User: What is the target, and where does the binder sit?

Expert: The target is a ParB/Sulfiredoxin domain-containing protein from Pseudomonas putida. The site is a largely hydrophobic, helical surface with polar edges, formed by its N-terminal stretch and a much later segment.

User: The target sequence is: MDIDVLDKLAFGYNDGDVVEIDPSLLVIKYPCDLENPEYCFQKGGMDWVRSVSLDEPIDVSIGDDGRMYLEDGHHRCFAASKLGKKLQAKVEIKGNPLRIILARQEASEVKKSRPPRKPEDSSPAP

The starting 90-residue minibinder is: SYAERKYLREMIEAIEKIERGEEFEQALEDVAQAAYNYLQALGRPDPDISEVFALLVALSHADRRGAPRSEIEGLKNRLAAVKERLAPRQ

Computed backbone of the complex, before any changes:
Amino acid sequence: MDIDVLDKLAFGYNDGDVVEIDPSLLVIKYPCDLENPEYCFQKGGMDWVRSVSLDEPIDVSIGDDGRMYLEDGHHRCFAASKLGKKLQAKVEIKGNPLRIILARQEASEVKKSRPPRKPEDSSPAP
Amino acid sequence: SYAERKYLREMIEAIEKIERGEEFEQALEDVAQAAYNYLQALGRPDPDISEVFALLVALSHADRRGAPRSEIEGLKNRLAAVKERLAPRQ
């Protein structure tokens, strides 16, 4: 195994790195975590979105499944997504390194676009 | 440094659990965590640690597919050899 792969376990970064990421790559662990930014958007629309500062990096973690989870910065993530912009994110490696390596190997053979958001996406044939 | 020696000791202890057949899956994960922490503390590449990770991956795949005992024991022996190369660093 290449030593560079070990130093960049998931998605090409190490614990504590600050990297630019596409908000579409983030797993939202609990759908209710988006209720506040959704409410803000309902009230203020794009005026609110443009008012959200994207300067401070969001906090994300890499779990045992090799995916990147949003830990803090839900308003910034939501706003950046509406603007089609990438964000600075501070990465914490929370998952076990062996589990992450194995999950990355498996994912490279199976293409995944994004986490499911609707129950219909998990239903048997439509 | 203290961090390097701490993580090296943790790694060796977890490898010994694999050798004894104790908590095999958890021990593999414990070796990986200690090896990663050791690399973070060391701050540079280490070919012995690269070999540890390669052997952990191979052991995981062999275990998942129900590989013959002789194959798993061969991989364990290679891991023990790496452990012996690392032990003087303690």

How do they meet?

Expert: All structures and binding outcomes here are predicted, not measured. On binder helix 2, Glu29 makes a salt bridge with target Arg99 and a backbone hydrogen bond to target Asn96. Binder Ala32, Gln33, Tyr36 and Leu39 continue that face, Pro45 contributes from a loop, and helix 3 supplies Phe53, Leu56, Ser60 and His61. The baseline is always the best design so far, beginning with this one.

User: How does a candidate fare with binder glutamate 29 to aspartate and phenylalanine 53 to proline?

Expert: It is predicted to bind far more weakly than the baseline, with no reliable placement. Binder Phe53 normally rests against target Leu6, Pro97 and Ile101. Proline probably sacrifices that packing and disturbs helix 3, while the shorter aspartate may struggle to reach target Arg99.

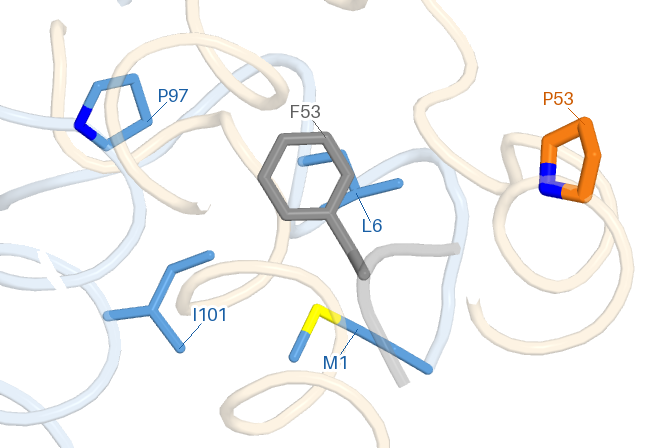
Phenylalanine 53 to proline on the baseline pose, with the old side chain gray, the new orange, and target Met1, Leu6, Pro97 and Ile101 blue. Each close-up shows one of several predicted models, with close polar atoms joined by dashes; the text follows the consensus of the predictions, so the two can differ.

User: Evaluate glutamine 33 to valine, aspartate 46 to leucine, serine 50 to leucine and arginine 64 to valine.

Expert: This candidate is expected to underperform the baseline badly, and its position is uncertain. Binder Gln33 originally meets target Pro97, while the other three only graze the target. Four new hydrophobic side chains may find too little to bury against.

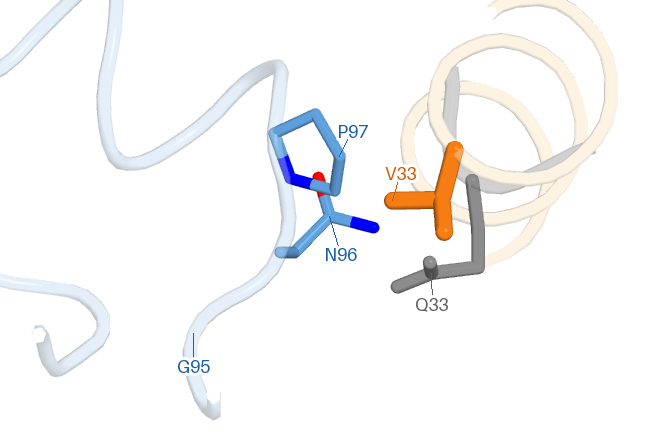
Glutamine 33 to valine, overlaid near target Gly95, Asn96 and Pro97.

User: Is binding lost with tyrosine 36 to histidine and valine 57 to phenylalanine?

Expert: Yes, predicted binding declines. Binder His36 keeps target Pro97 but loses target Leu9 and the hydrogen bond to target Asp15's backbone. The larger binder Phe57 reaches target Met1, Ile101, Leu102 and Gln105, yet that extra packing brings no net benefit.

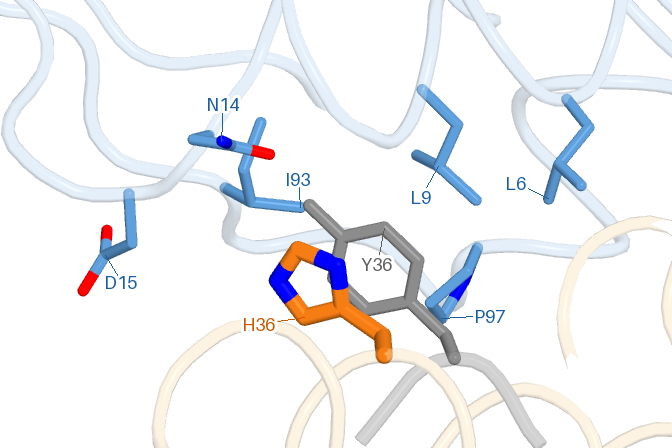
Tyrosine 36 to histidine beside target Leu6, Leu9, Asn14, Asp15, Ile93 and Pro97.

User: True or false: glutamate 29 to aspartate, leucine 39 to glutamate, glutamine 40 to aspartate and proline 45 to threonine change binding very little.

Expert: False; modelled binding deteriorates sharply, leaving no dependable pose. In the baseline, binder Leu39 and Pro45 both cover target Ile3. Charged or polar replacements probably suit that greasy side chain poorly, and the salt bridge may suffer too.

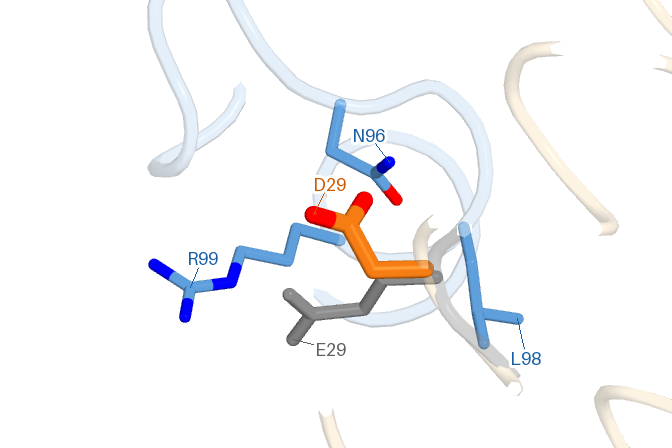
Glutamate 29 to aspartate, overlaid near target Asn96, Leu98 and Arg99.

User: Is binding kept, gained or lost with leucine 28 to isoleucine, leucine 56 to alanine, serine 60 to lysine and arginine 64 to phenylalanine?

Expert: A large loss is predicted, without a trustworthy arrangement. Binder Leu56 and Ser60 normally meet target Leu98 and Leu102, respectively. Alanine may leave a hollow beside one leucine, while lysine brings bulk and charge to the other.

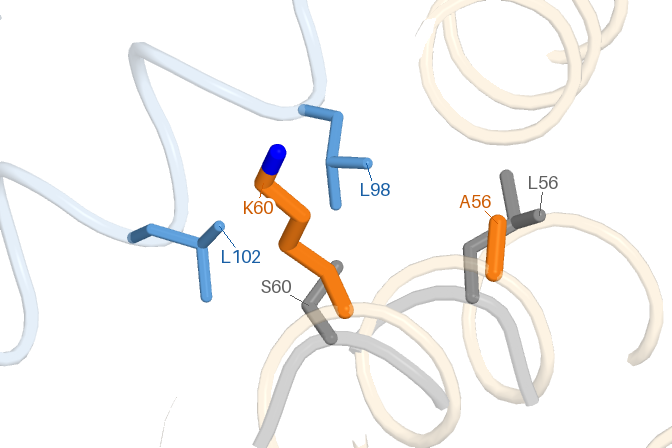
Serine 60 to lysine and leucine 56 to alanine, overlaid near target Leu98 and Leu102.

User: Describe binding with leucine 28 to isoleucine, glutamate 29 to lysine, tyrosine 36 to isoleucine and phenylalanine 53 to tyrosine.

Expert: Computed binding is far weaker, and no convincing complex emerges. Binder Lys29 would put positive charge beside target Arg99, and binder Tyr53 would add a hydroxyl to a hydrophobic contact. Both are plausible problems, but the four changes cannot be separated.

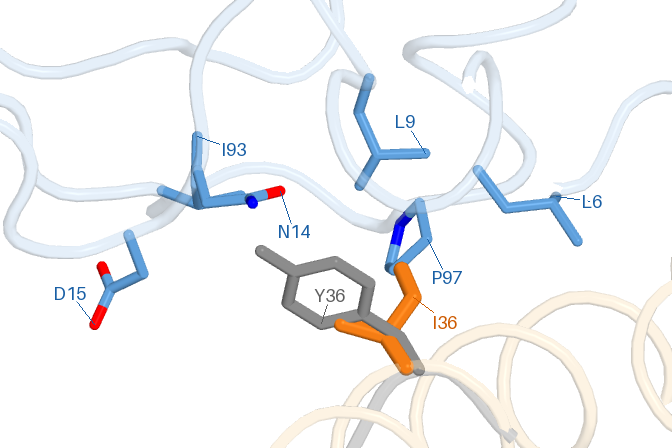
Tyrosine 36 to isoleucine, overlaid near target Leu6, Leu9, Asn14, Asp15, Ile93 and Pro97.

User: Evaluate glutamate 29 to aspartate with alanine 32 to leucine.

Expert: The pair is predicted to fall far below the baseline, with its placement unresolved. Little binder Ala32 sits against target Leu98, so leucine may crowd the interface just where aspartate shortens the reach toward target Arg99.

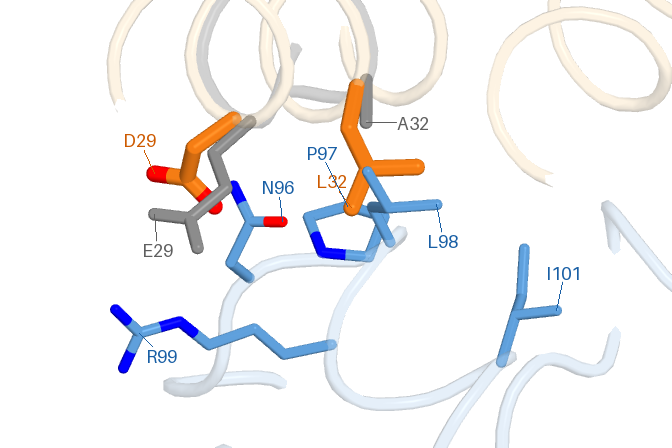
Glutamate 29 to aspartate and alanine 32 to leucine, overlaid near target Asn96, Pro97, Leu98, Arg99 and Ile101.

User: Is binding lost with alanine 32 to leucine, aspartate 46 to tyrosine, isoleucine 49 to glutamine and valine 57 to alanine?

Expert: Yes, predicted binding falls steeply. No reliable pose remains even with binder Glu29 intact, so crowding at target Leu98 is again a suspect. Binder Ile49 has no lasting target contact, but making it polar could unsettle the fold.

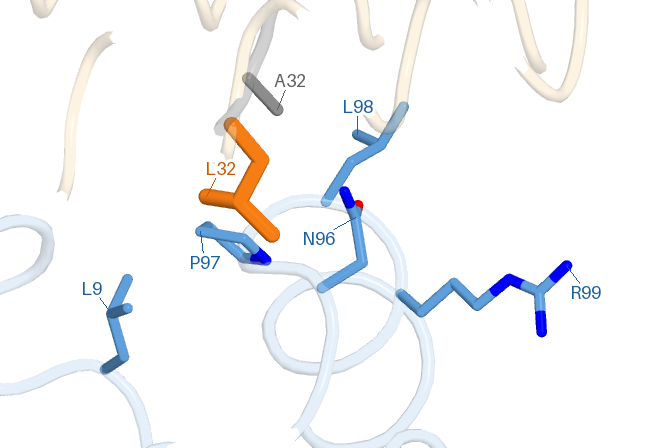
Alanine 32 to leucine, overlaid near target Leu9, Asn96, Pro97, Leu98 and Arg99.

User: True or false: histidine 61 to lysine and lysine 76 to alanine change binding very little.

Expert: True, as modelled. Binder Lys61 preserves histidine's hydrogen bond to target Gln105 and leans on target Leu102, which binder Ser60 gives up. Binder position 76, on helix 4, has no stable target partner either way. The starting design remains the baseline.

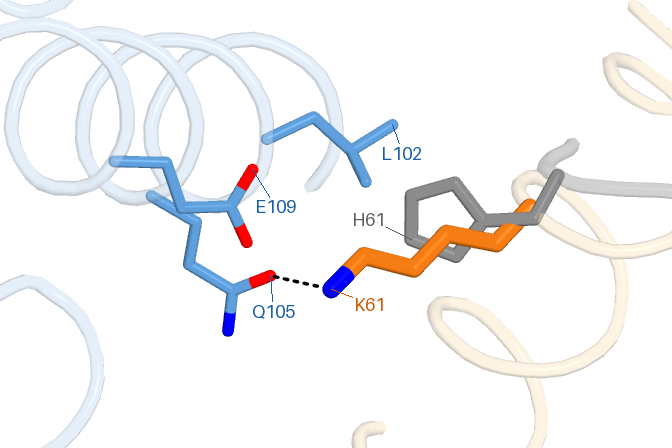
Histidine 61 to lysine beside target Leu102, Gln105 and Glu109.

User: Is binding kept, gained or lost with glutamate 29 to glutamine, alanine 32 to tyrosine, glutamine 33 to threonine and alanine 54 to tyrosine?

Expert: A heavy loss is expected, with no clear docking position. Three changes affect the binder's contacts with target Asn96 through Arg99. Glutamine lacks the charge for the salt bridge, and tyrosine probably overfills the space beside target Leu98.

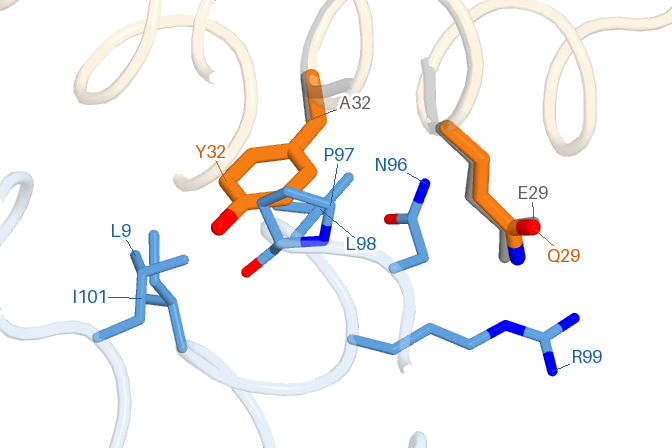
Glutamate 29 to glutamine and alanine 32 to tyrosine, overlaid near target Leu9, Asn96, Pro97, Leu98, Arg99 and Ile101.

User: Describe binding with tyrosine 36 to isoleucine and serine 60 to threonine.

Expert: This candidate is predicted to bind more tightly, so both changes enter the baseline. Binder Ile36 loses the hydrogen bond to target Asp15 but keeps target Leu9 and Pro97 and adds Ala10. Binder Leu39 and Gln40 also gain target Ala10, and Gln40 hydrogen-bonds to target Leu9's backbone. Binder Thr60 stays against target Leu102.

The compact isoleucine may let helix 2 settle closer, though threonine could contribute. The earlier loss involving isoleucine 36 may therefore reflect its companion changes.

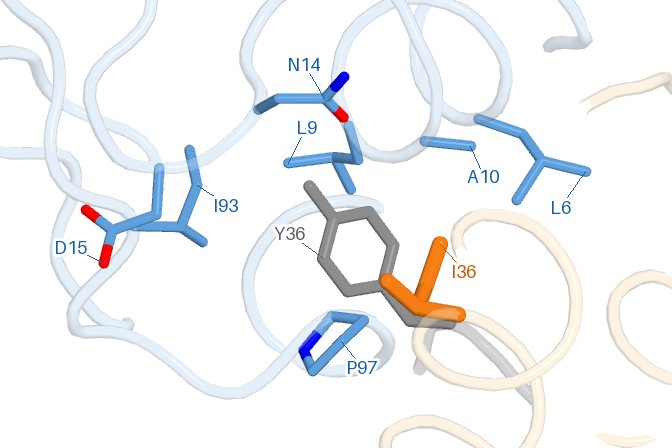
Tyrosine 36 to isoleucine beside target Leu6, Leu9, Ala10, Asn14, Asp15, Ile93 and Pro97.

User: Evaluate leucine 28 to methionine, isoleucine 36 to leucine, leucine 39 to methionine and alanine 54 to phenylalanine.

Expert: It is expected to underperform the new baseline. Binder Leu36 trades target Leu9 and Ala10 for Ile93, binder Met39 loses target Leu6 and Ala10, and binder Phe54 loses alanine's contact with target Met1. Binder Gln40's hydrogen bonds to target Leu9 and Asn14 also disappear. Shape seems to matter beyond simple hydrophobicity.

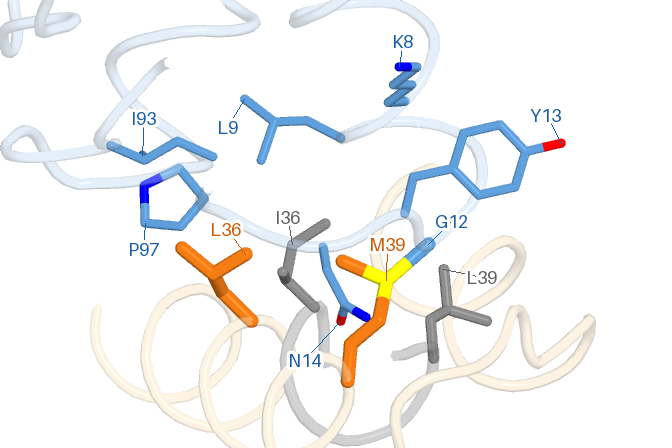
Isoleucine 36 to leucine and leucine 39 to methionine beside target Lys8, Leu9, Gly12, Tyr13, Asn14, Ile93 and Pro97.

User: Is binding lost with glutamate 16 to arginine and proline 88 to alanine?

Expert: No, predicted binding is about the same. These binder positions, on helices 1 and 4, make no persistent target contact before or after. Binder Leu39 picks up target Phe11 without evident benefit, and the baseline stands.

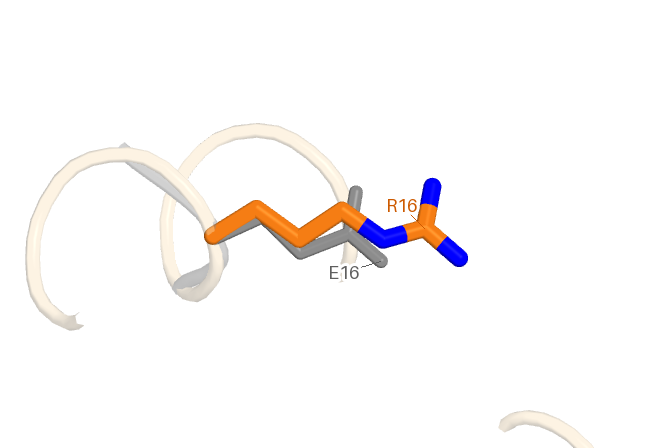
Glutamate 16 to arginine, with no target residue close enough to draw.

User: True or false: leucine 39 to phenylalanine, proline 45 to isoleucine, phenylalanine 53 to leucine and arginine 64 to alanine change binding very little.

Expert: False; computed binding deteriorates greatly, and the binder cannot be placed reliably. In the baseline, binder Phe53 spans target Met1, Leu6, Pro97 and Ile101, which leucine may underfill. The changes at binder 39 and 45 may also spoil the fit around target Leu6, Ala10 and Phe11.

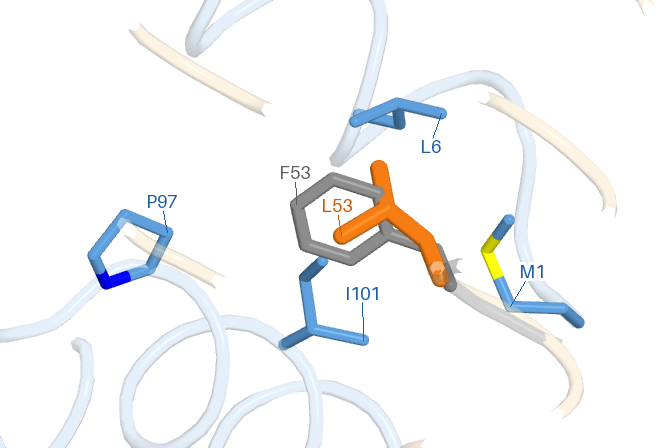
Phenylalanine 53 to leucine, overlaid near target Met1, Leu6, Pro97 and Ile101.

User: Is binding kept, gained or lost with phenylalanine 53 to tryptophan and valine 57 to methionine?

Expert: A large loss is predicted, and the binder moves. Its Trp53 keeps target Leu6 but exchanges Met1, Pro97 and Ile101 for Leu98, while its Met57 leaves target Leu102 for Leu6. Binder Leu39 and Gln40 lose target Ala10, and the hydrogen bond to target Leu9 breaks. The added bulk probably forces the shift.

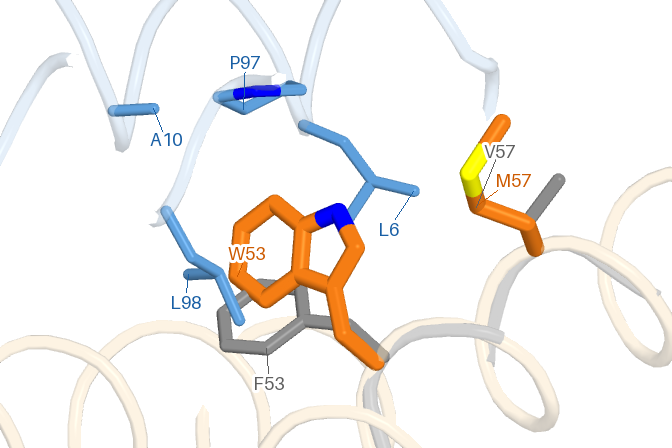
Phenylalanine 53 to tryptophan and valine 57 to methionine near target Leu6, Ala10, Pro97 and Leu98, with the old binder laid onto the new pose.

User: Describe binding with glutamate 23 to aspartate and isoleucine 36 to tyrosine.

Expert: Modelled binding is weaker than the baseline's. Binder Tyr36 retains target Leu9 and Pro97 but swaps Ala10 for Ile93. Binder Gln40 loses its hold on target Leu9 and Ala10, and binder Phe53 loses target Met1. Since binder position 23 is in a loop without regular target contact, this supports isoleucine over tyrosine at 36.

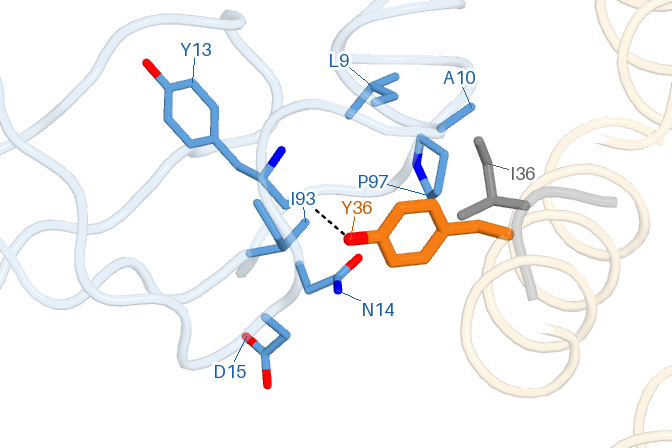
Isoleucine 36 to tyrosine beside target Leu9, Ala10, Tyr13, Asn14, Asp15, Ile93 and Pro97.

User: Evaluate glutamate 16 to arginine, histidine 61 to alanine, glutamate 73 to methionine and asparagine 77 to aspartate.

Expert: It is predicted to outperform the baseline, and all four changes carry forward. Binder His61 by now only brushes target Leu102 and Gln105, and none of the new residues steadily touches the target. Binder Gln40 loses its hydrogen bond to target Asn14. Binder Leu39 gains target Phe11, but so it does in an earlier neutral candidate, leaving the improvement unexplained by contacts.

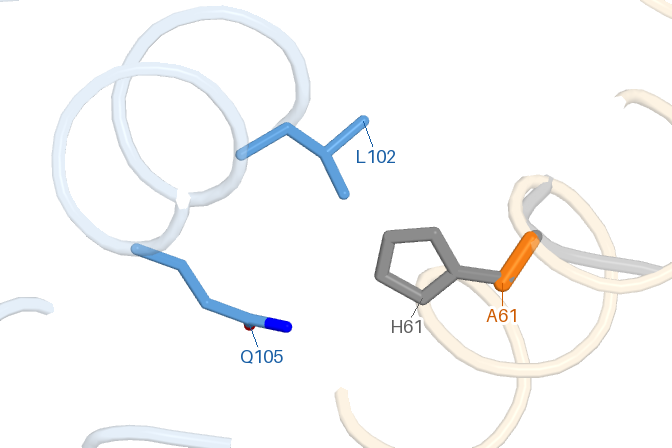
Histidine 61 to alanine beside target Leu102 and Gln105.

User: Is binding lost with alanine 32 to glycine and leucine 39 to asparagine?

Expert: Yes, predicted binding drops severely, with no credible pose, so neither change is kept. Glycine removes the methyl group against target Leu98 and may loosen helix 2. Polar asparagine probably cannot replace leucine against target Leu6, Ala10 and Phe11.

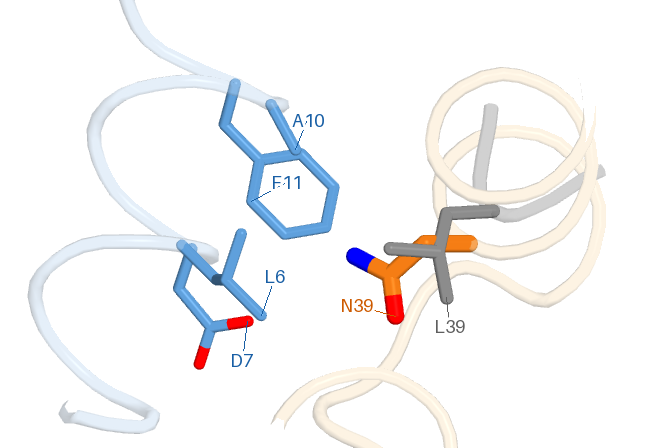
Leucine 39 to asparagine, overlaid near target Leu6, Asp7, Ala10 and Phe11.

User: Which design is best overall?

Expert: The best design is: SYAERKYLREMIEAIRKIERGEEFEQALEDVAQAAINYLQALGRPDPDISEVFALLVALTAADRRGAPRSEIMGLKDRLAAVKERLAPRQ

It carries glutamate 16 to arginine, tyrosine 36 to isoleucine, serine 60 to threonine, histidine 61 to alanine, glutamate 73 to methionine and asparagine 77 to aspartate. Its predicted binding is far better than the start's, and its interface is modelled with confidence.

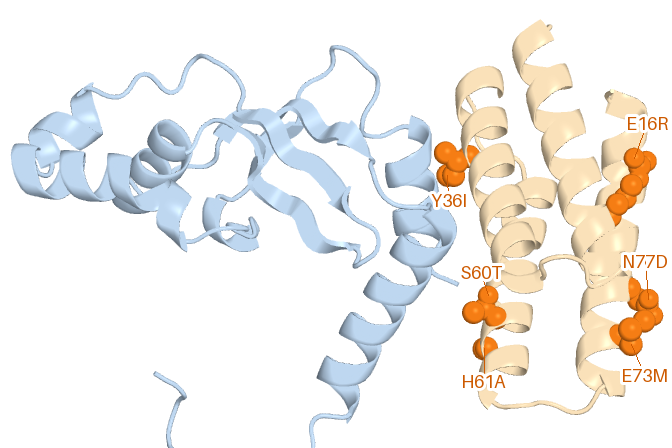
The final complex, with the target pale blue, the binder pale orange and side chains differing from the start as orange spheres.

User: What does this target want from a binder?

Expert: The predictions favor a closely fitted hydrophobic face with polar anchors. On binder helix 2, that means small Ala32 against target Leu98, branched Ile36 against target Leu9, Ala10 and Pro97, and aliphatic Leu39 against target Leu6, Ala10 and Phe11. Acidic binder Glu29 pairs with target Arg99, binder Gln33 lies against target Pro97, and binder Gln40 hydrogen-bonds to target Leu9's backbone.

In the binder's loop, Pro45 covers target Phe11. On its helix 3, the Phe53 ring bridges both target segments, while modestly sized Leu56, Val57 and Thr60 together cover target Met1, Leu98 and Leu102. Binder position 61 appears tolerant.

The predictions disfavor shortening or removing the acid at binder position 29, bulk or glycine at 32, rings at 36, polar residues at 39, and the tested replacements for Phe53. Because every candidate combines changes, each preference remains an inference.